The target was RNA polymerase subunit sigma-24 from Dyadobacter.

Target sequence: MEFPNRQILHRITEGDKAAFSQLCGYFHIPAFKLCAVVLKDEQEAELVIRNVFDKIWEERCDLETKDDFQSYLFASLKNQIFVQMRKYQDPVARQQYLDKMHVMSTR

Starting nanobody, numbered sequentially along the chain: QVQLVESGGGLVQSGDSLRLSCTASGRTFSILAMGWYRQAPGKRRELVADIYSDGSTIYADSVKGRFTISRDNTKDTVYLQMNSLKPEDTAVYYCNALDLSSFKVYWGKGTQVTVSS

Backbone model:
Amino acid sequence: MEFPNRQILHRITEGDKAAFSQLCGYFHIPAFKLCAVVLKDEQEAELVIRNVFDKIWEERCDLETKDDFQSYLFASLKNQIFVQMRKYQDPVARQQYLDKMHVMSTR
Amino acid sequence: QVQLVESGGGLVQSGDSLRLSCTASGRTFSILAMGWYRQAPGKRRELVADIYSDGSTIYADSVKGRFTISRDNTKDTVYLQMNSLKPEDTAVYYCNALDLSSFKVYWGKGTQVTVSS
């Protein structure tokens, strides 16, 4: 019942950049904390966030079809964190990330 | 569902130290991160420091080496030790916590820190 509601998502599908900026601003801090717990680097966390929101904007015509924007955002962040971690060439770190994300998603 | 209470703010002189504390209460079992943001007049709220459930920390560049975030063994209280304070550190300091189960950040009411020259 909270933010975002259908009306703000509809405005974003129509190209309303102010509405999109409001969406990005609302979620930036939770997104940053999630990314930073794994990446442990402010710049890498900000890069992941930028890439995720850029993709959301690119695919904005589908936003009203999402049942739950928070779940969509969380899944998008998890996927992009995994992409970023491919740079590390450390399979143990990647597996620990996947295990941590699995525990979080089961509840 | 989570309440955060800050304490420790005040008026100090340049070069002084302060210690802020923040205690979380309520449904705290899935808090992933706690930390501090600050907002000076006319500025955006900016990160100061975070501490995560695995004990790792992140600091803004402007406070590295001067500020230290820590968590006591109660797990529900974090501290921000602020050394070598500068007038530029003057701001309202907000405690915050990320609850992973709701993917939501909770905020305290803030505590004022004022550093005179």
């Amino acid at each position: 019942m909270e933010f975002p509601n259908r009306q703000i998502l509809h405005r974003i599908t129509e190209g309303d950049k102010a509405a999109f900026s409001q969406l990005c601003g609302y979620f930036h801090i939770p997104a940053f904390k999630l990314c930073a717990v794994v990446l442990k680097d402010e710049q890498e966390a900000e890069l992941v966030i930028r890439n995720v929101f850029d993709k959301i904007w690119e695919e904005r015509c589908d936003l009203e079809t999402k049942d739950d924007f928070q779940s969509y955002l969380f899944a998008s962040l998890k996927n992009q964190i995994f992409v970023q971690m491919r740079k590390y060439q450390d399979p143990v770190a990647r597996q620990q990330y996947l295990d941590k994300m699995h525990v979080m998603s089961t509840r | 569902q989570v309440q955060l209470v800050e304490s420790g703010g005040g008026l100090v002189q340049s070069g002084d130290s302060l210690r802020l504390s923040c205690t979380a209460s309520g449904r705290t079992f899935s808090i992933l991160a706690m930390g501090w943001y600050r907002q000076a007049p006319g500025k955006r709220r900016e990160l100061v420091a975070d501490i995560y459930s695995d004990g790792s920390t992140i600091y803004a560049d402007s406070v590295k080496g001067r500020f230290t975030i820590s968590r006591d063994n109660t797990k529900d209280t974090v501290y921000l030790q602020m050394n070598s304070l500068k007038p530029e550190d003057t701001a309202v300091y907000y405690c915050n916590a990320l609850d992973l189960s709701s993917f939501k950040v909770y905020w305290g009411k803030g505590t004022q820190v004022t550093v005179s020259s």

Every structure and every shift in binding described here was computed, and none was measured.

## Mutant 1: positions 58 and 103

Here Ile58Met/Phe103Leu kept predicted binding about steady. In the nanobody's CDR2, Ile58 had rested on the target's Lys40, and the longer methionine also reached Phe32, Asp41 and Glu42. In CDR3, Phe103 had lain against the target's Pro30, Leu34 and Leu73, whereas leucine met only Phe74. A gain at one site may have offset a loss at the other. The starting design remained the parent sequence.

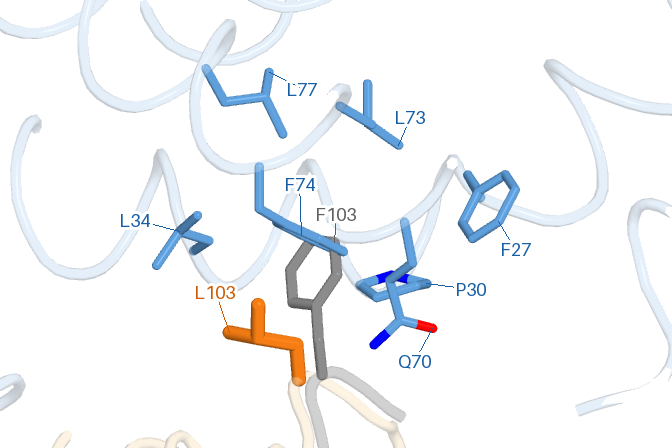
Phe103Leu, with the old side chain in gray, the new one in orange and target residues, including Pro30, Leu34, Leu73 and Phe74, in blue. Only one of the repeated predictions is pictured each time, with dashes for its possible hydrogen bonds; the text counts only contacts that most of the models share.

## Mutant 2: positions 54 and 105

Computationally, the binder carrying Asp54Leu/Val105Tyr bound very unfavorably compared with the parent sequence. Asp54 in CDR2 had formed a salt bridge with the target's Lys40, and Val105 in CDR3 had sat against the target's Ile29 and Pro30. Leucine cannot pair with a charge, and tyrosine needs much more room than valine. The mutant could not be placed reliably on the target, and either change could have been responsible.

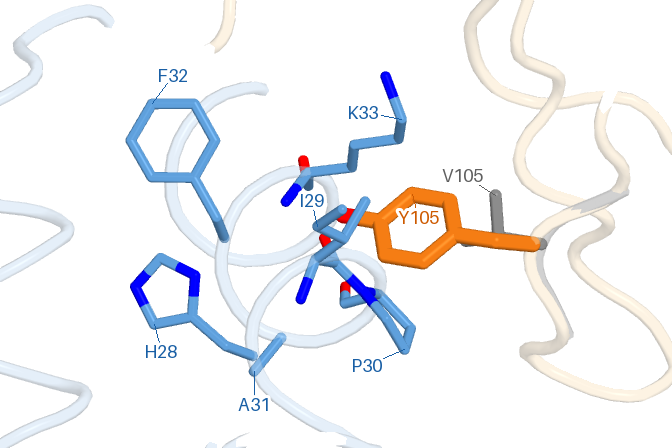
Val105Tyr, overlaid on the parent's pose, near the target's Ile29, Pro30 and Lys33.

## Mutant 3: position 103

What Phe103Ile did to predicted binding was weaken it. The phenylalanine ring had covered the target's Pro30, Leu34 and Leu73, while the isoleucine mutant had no dependable pose. A smaller side chain, branched close to the backbone, probably filled this broad hydrophobic patch less well.

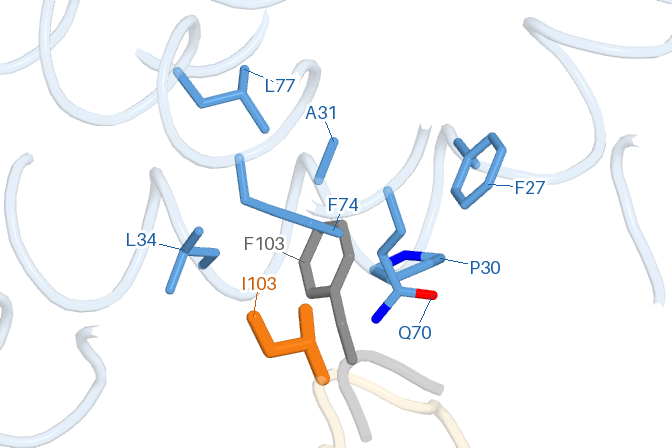
Phe103Ile among the target's Pro30, Leu34, Phe74 and Leu77.

## Mutant 4: position 58

The thing to know about Ile58Leu is that it strengthened the modelled interaction. Isoleucine had leaned on the target's Lys40, but leucine turned to the target's Phe32. Moving the branch one carbon outward apparently gave this side chain a better hydrophobic partner. In CDR3, Leu98 traded the target's Pro30 for Leu34, and Phe103 picked up Phe74. This mutant became the parent sequence.

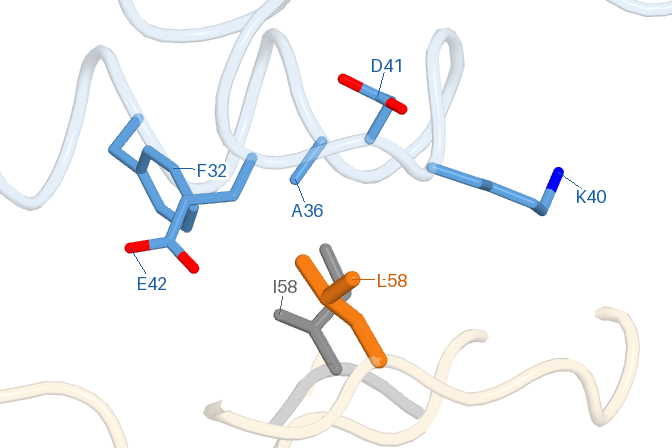
Ile58Leu beside the target's Phe32, Lys40, Asp41 and Glu42.

## Mutant 5: position 52

Carrying Tyr52Asn, the binder was expected to attach much less firmly. Tyr52 in CDR2 had spread across the target's Ala36, Val37 and Lys40, and with asparagine no trustworthy pose emerged. A short polar amide was presumably a poor substitute for a ring lying on a largely nonpolar surface.

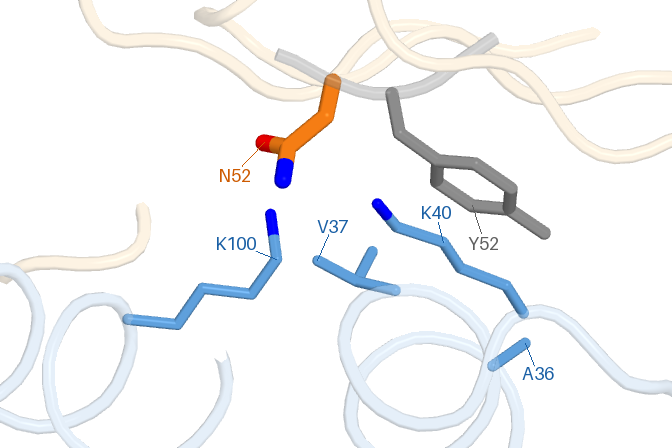
Tyr52Asn near the target's Ala36, Val37 and Lys40.

## Mutant 6: position 32

Here Leu32Met lowered predicted binding. The nanobody's Leu32, in CDR1, had touched the target's Val37. Methionine is also hydrophobic, though longer and more flexible, yet the mutant's placement was uncertain. The contacts offered no clear explanation.

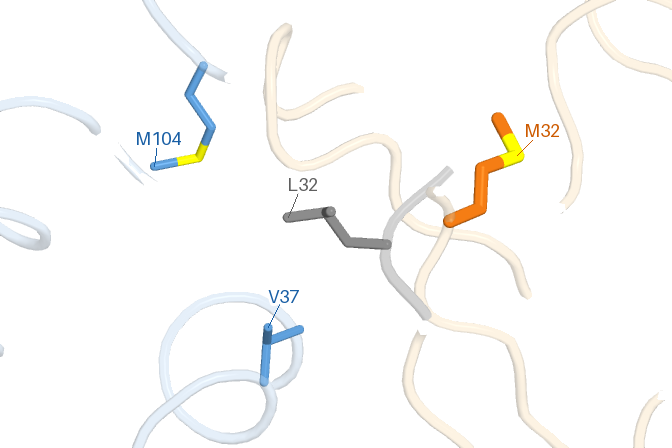
Leu32Met, overlaid on the parent's pose, near the target's Val37 and Met104.

## Mutant 7: positions 32 and 33

Computationally, the binder carrying Leu32Pro/Ala33Ser bound favorably compared with the parent sequence. Proline kept leucine's contact with the target's Val37. The nanobody's Ala33 had only grazed the target's Lys33 and Val37, whereas serine made a hydrogen bond to that lysine. The new bond was a plausible source of the gain, although proline may also have steadied CDR1. Both changes were carried forward.

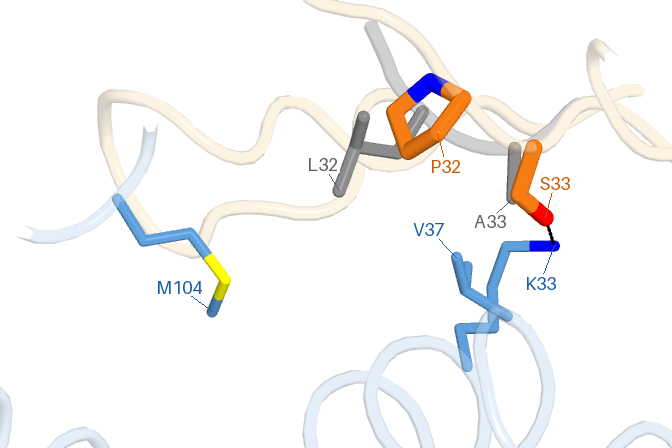
Leu32Pro/Ala33Ser with the target's Lys33, Val37 and Met104.

## Mutant 8: positions 102 and 103

What Ser102Pro/Phe103Trp did to computed binding was strengthen it. In this parent, Phe103 already nestled among the target's Pro30, Ala31, Leu34, Gln70, Leu73, Phe74 and Leu77, with a backbone hydrogen bond to Gln70. Tryptophan kept all of that and added a hydrogen bond to the backbone of Pro30, something its indole NH allows and a phenyl ring does not.

Proline gave up Ser102's backbone bond to the target's Gln70 and made no lasting contact, though it may have stiffened the loop. Elsewhere, the nanobody's Tyr37 and Asp50 closed against the target's Lys33, Leu98 shifted from the target's Leu34 to Val37, and Pro32 slipped off that valine. The two changes entered the parent sequence together, so their shares of the gain were unknown.

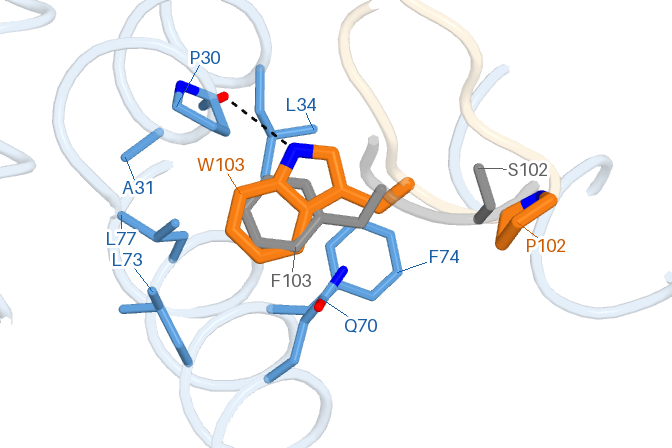
Ser102Pro/Phe103Trp with the target's Pro30, Leu34, Gln70, Leu73, Phe74 and Leu77.

## Mutant 9: positions 52 and 103

The thing to know about Tyr52Phe/Trp103Phe is that it weakened the predicted interaction. Phe52 still covered the target's Ala36, Val37 and Lys40. Phe103 stayed in its pocket but lost the hydrogen bond to the target's Pro30 and the packing against Ala31 and Gln70. The nanobody's Tyr37 and Asp50 also packed less closely around the target's Lys33. This pointed toward tryptophan as the better residue, without excluding a role for the Tyr52 hydroxyl.

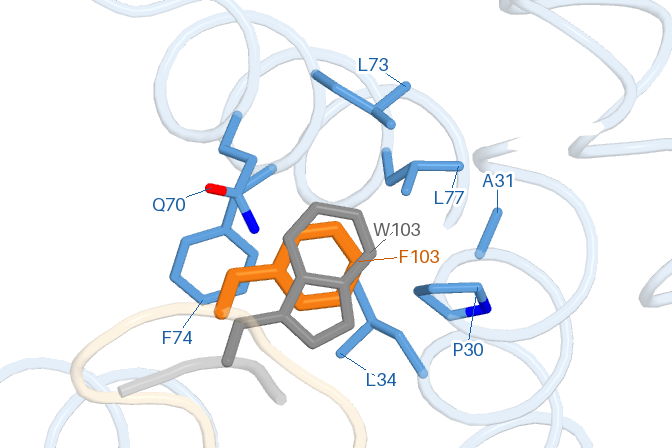
Trp103Phe among the target's Pro30, Ala31, Leu34, Gln70 and Phe74.

## Mutant 10: position 98

Carrying Leu98Ile, the binder was predicted to hold the target far less firmly. Leu98 in CDR3 had spanned the target's Lys33 and Val37, while isoleucine kept only Lys33. That modest difference hardly accounted for so large a drop. Since the two residues are isomers, the site seemed sensitive to shape as well as hydrophobicity.

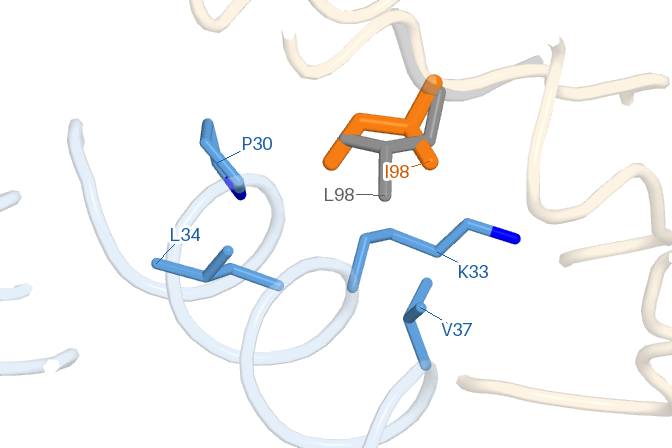
Leu98Ile near the target's Pro30, Lys33, Leu34 and Val37.

## Mutant 11: positions 52 and 98

Here Tyr52Val/Leu98Glu sharply lowered predicted binding. Valine removed the ring that had covered the target's Ala36, Val37 and Lys40, and glutamate put a charge where leucine had met the target's Lys33 and Val37. No reliable pose was found, so nothing suggested a useful salt bridge with Lys33. Both positions had already proved sensitive, and either could explain the loss.

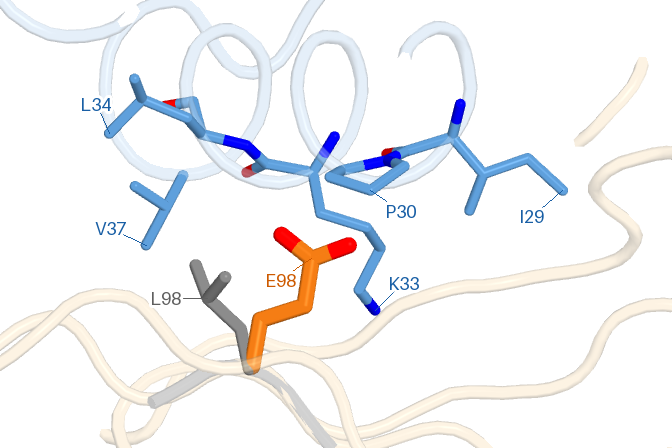
Leu98Glu, overlaid on the parent's pose, near the target's Lys33, Leu34 and Val37.

## Mutant 12: positions 33 and 58

Computationally, the binder carrying Ser33Asp/Leu58Ile fared much worse than the parent sequence. Ser33 had hydrogen-bonded to the target's Lys33, and Leu58 by now lay along the target's Phe32, Lys40, Asp41 and Glu42. The mutant's pose was unresolved. Restoring isoleucine undid an earlier gain, and aspartate may have crowded negative charge beside the nanobody's Asp50, which already paired with Lys33.

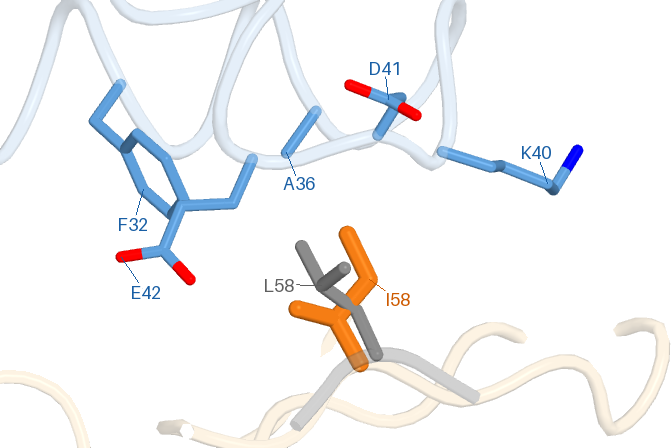
Leu58Ile with the target's Phe32, Lys40, Asp41 and Glu42.

## Mutant 13: position 105

What Val105Leu did to predicted binding was leave it essentially as it was. Valine had touched the target's Pro30 and Lys33, and leucine reached Ile29 as well. The nanobody's Ser56 gained a hydrogen bond to the target's Lys40, while Leu98 lost the target's Val37. There seemed to be room for a slightly larger aliphatic residue but no reward for it, and valine stayed.

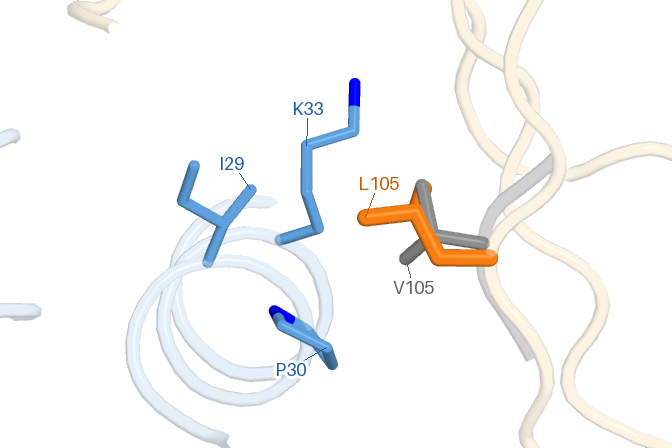
Val105Leu against the target's Ile29, Pro30 and Lys33.

## Mutant 14: positions 35 and 50

The thing to know about Gly35Phe/Asp50Glu is that it greatly weakened the computed interaction. Gly35 in CDR1 had been at the very edge of contact with the target's Lys33, and Asp50 in CDR2 had packed against that lysine and formed a salt bridge with it. The mutant could not be positioned with confidence. A ring replacing glycine could have blocked the lysine, or the longer glutamate could have misplaced the charge.

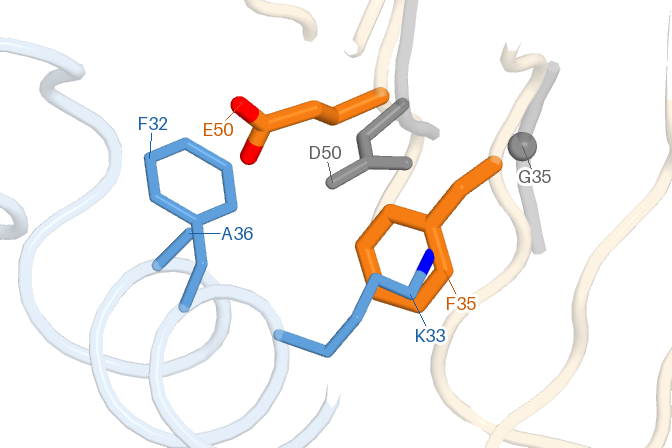
Gly35Phe/Asp50Glu, overlaid on the parent's pose, near the target's Phe32, Lys33 and Ala36.

## Mutant 15: positions 32 and 56

Carrying Pro32Gln/Ser56Asn, the binder was expected to attach about as firmly as before. Glutamine, like proline, only brushed the target's Val37, and asparagine rested on the target's Lys40 as serine had. The nanobody's Leu100 gained a contact with the target's Leu34. Both positions appeared to tolerate these polar residues, and the parent sequence was kept.

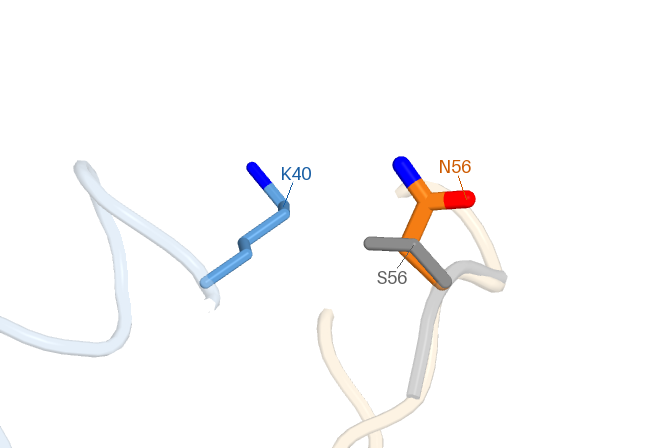
Ser56Asn beside the target's Lys40.

## Mutant 16: position 100

Here Leu100Pro cut predicted binding severely. Leu100 in CDR3 had packed against the target's Met104, which proline scarcely reached. The nanobody's Asp50, Leu98 and Trp103 also lost their packing against the target's Lys33, Val37 and Gln70, respectively. Such scattered losses suggested that proline's restricted backbone had disturbed the seating of the loop.

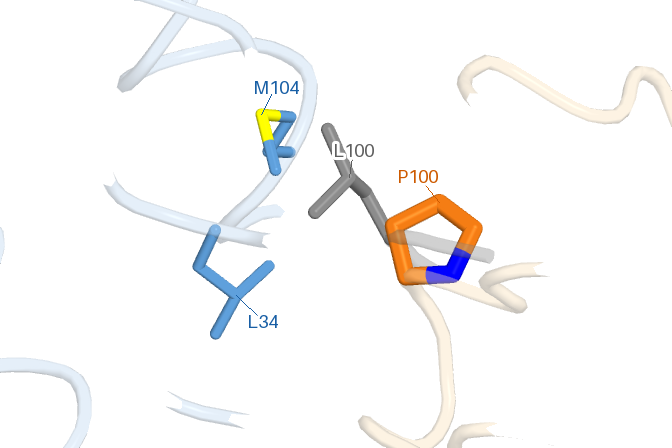
Leu100Pro near the target's Leu34 and Met104.

## Mutant 17: positions 58 and 98

Computationally, the binder carrying Leu58Ile/Leu98Ser bound far less favorably than the parent sequence. Ile58 kept the target's Lys40 and Asp41 but lost Phe32 and Glu42. Ser98 kept the target's Lys33 but lost Val37, and the backbone hydrogen bond from the nanobody's Trp103 to the target's Gln70 disappeared. Both changes probably hurt, consistent with the earlier preference for leucine over isoleucine at each site.

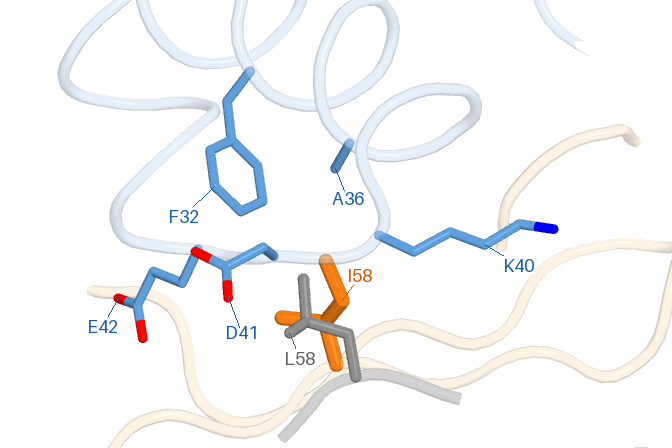
Leu58Ile near the target's Phe32, Ala36, Lys40 and Glu42.

## What the target wants

The best design was mutant 8, which carried Leu32Pro/Ala33Ser/Ile58Leu/Ser102Pro/Phe103Trp. It was predicted to bind far better than the starting nanobody, with a confidently modelled interface.

Final sequence: QVQLVESGGGLVQSGDSLRLSCTASGRTFSIPSMGWYRQAPGKRRELVADIYSDGSTLYADSVKGRFTISRDNTKDTVYLQMNSLKPEDTAVYYCNALDLSPWKVYWGKGTQVTVSS

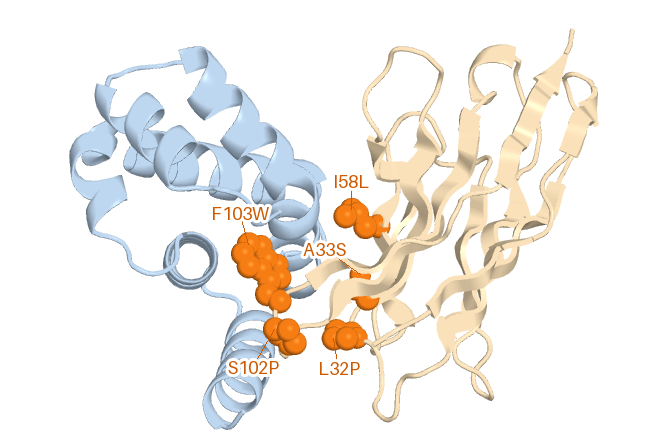
The final complex, with the target in pale blue, the binder in pale orange and the side chains that differ from the start as orange spheres.

The predictions favored a large aromatic residue at binder position 103, preferably tryptophan, to fill the pocket lined by the target's Pro30, Leu34, Leu73, Phe74 and Leu77 and bond to the Pro30 backbone. They favored well-fitted hydrophobic side chains elsewhere: Tyr52 over the target's Ala36 and Val37, Leu58 against its Phe32, Leu98 across its Lys33 and Val37, and Leu100 on its Met104. The framework's Tyr37, Arg45 and Trp107 covered the target's Ile29, and Leu47 met its Phe32, though none of these was varied.

The polar center was the target's Lys33, held by the binder's Ser33, Asp50 and Asn96, while the binder's Asp54 paired with the target's Lys40. The predictions favored keeping this arrangement, although every mutant that disrupted it carried a second change.

Binder position 105 accepted valine or leucine, and positions 32 and 56 accepted glutamine and asparagine together. The predictions argued against methionine at 32, isoleucine at 58, 98 or 103, a small side chain at 52 and proline at 100. Less certainly, they argued against extra bulk or acidic residues around the target's Lys33.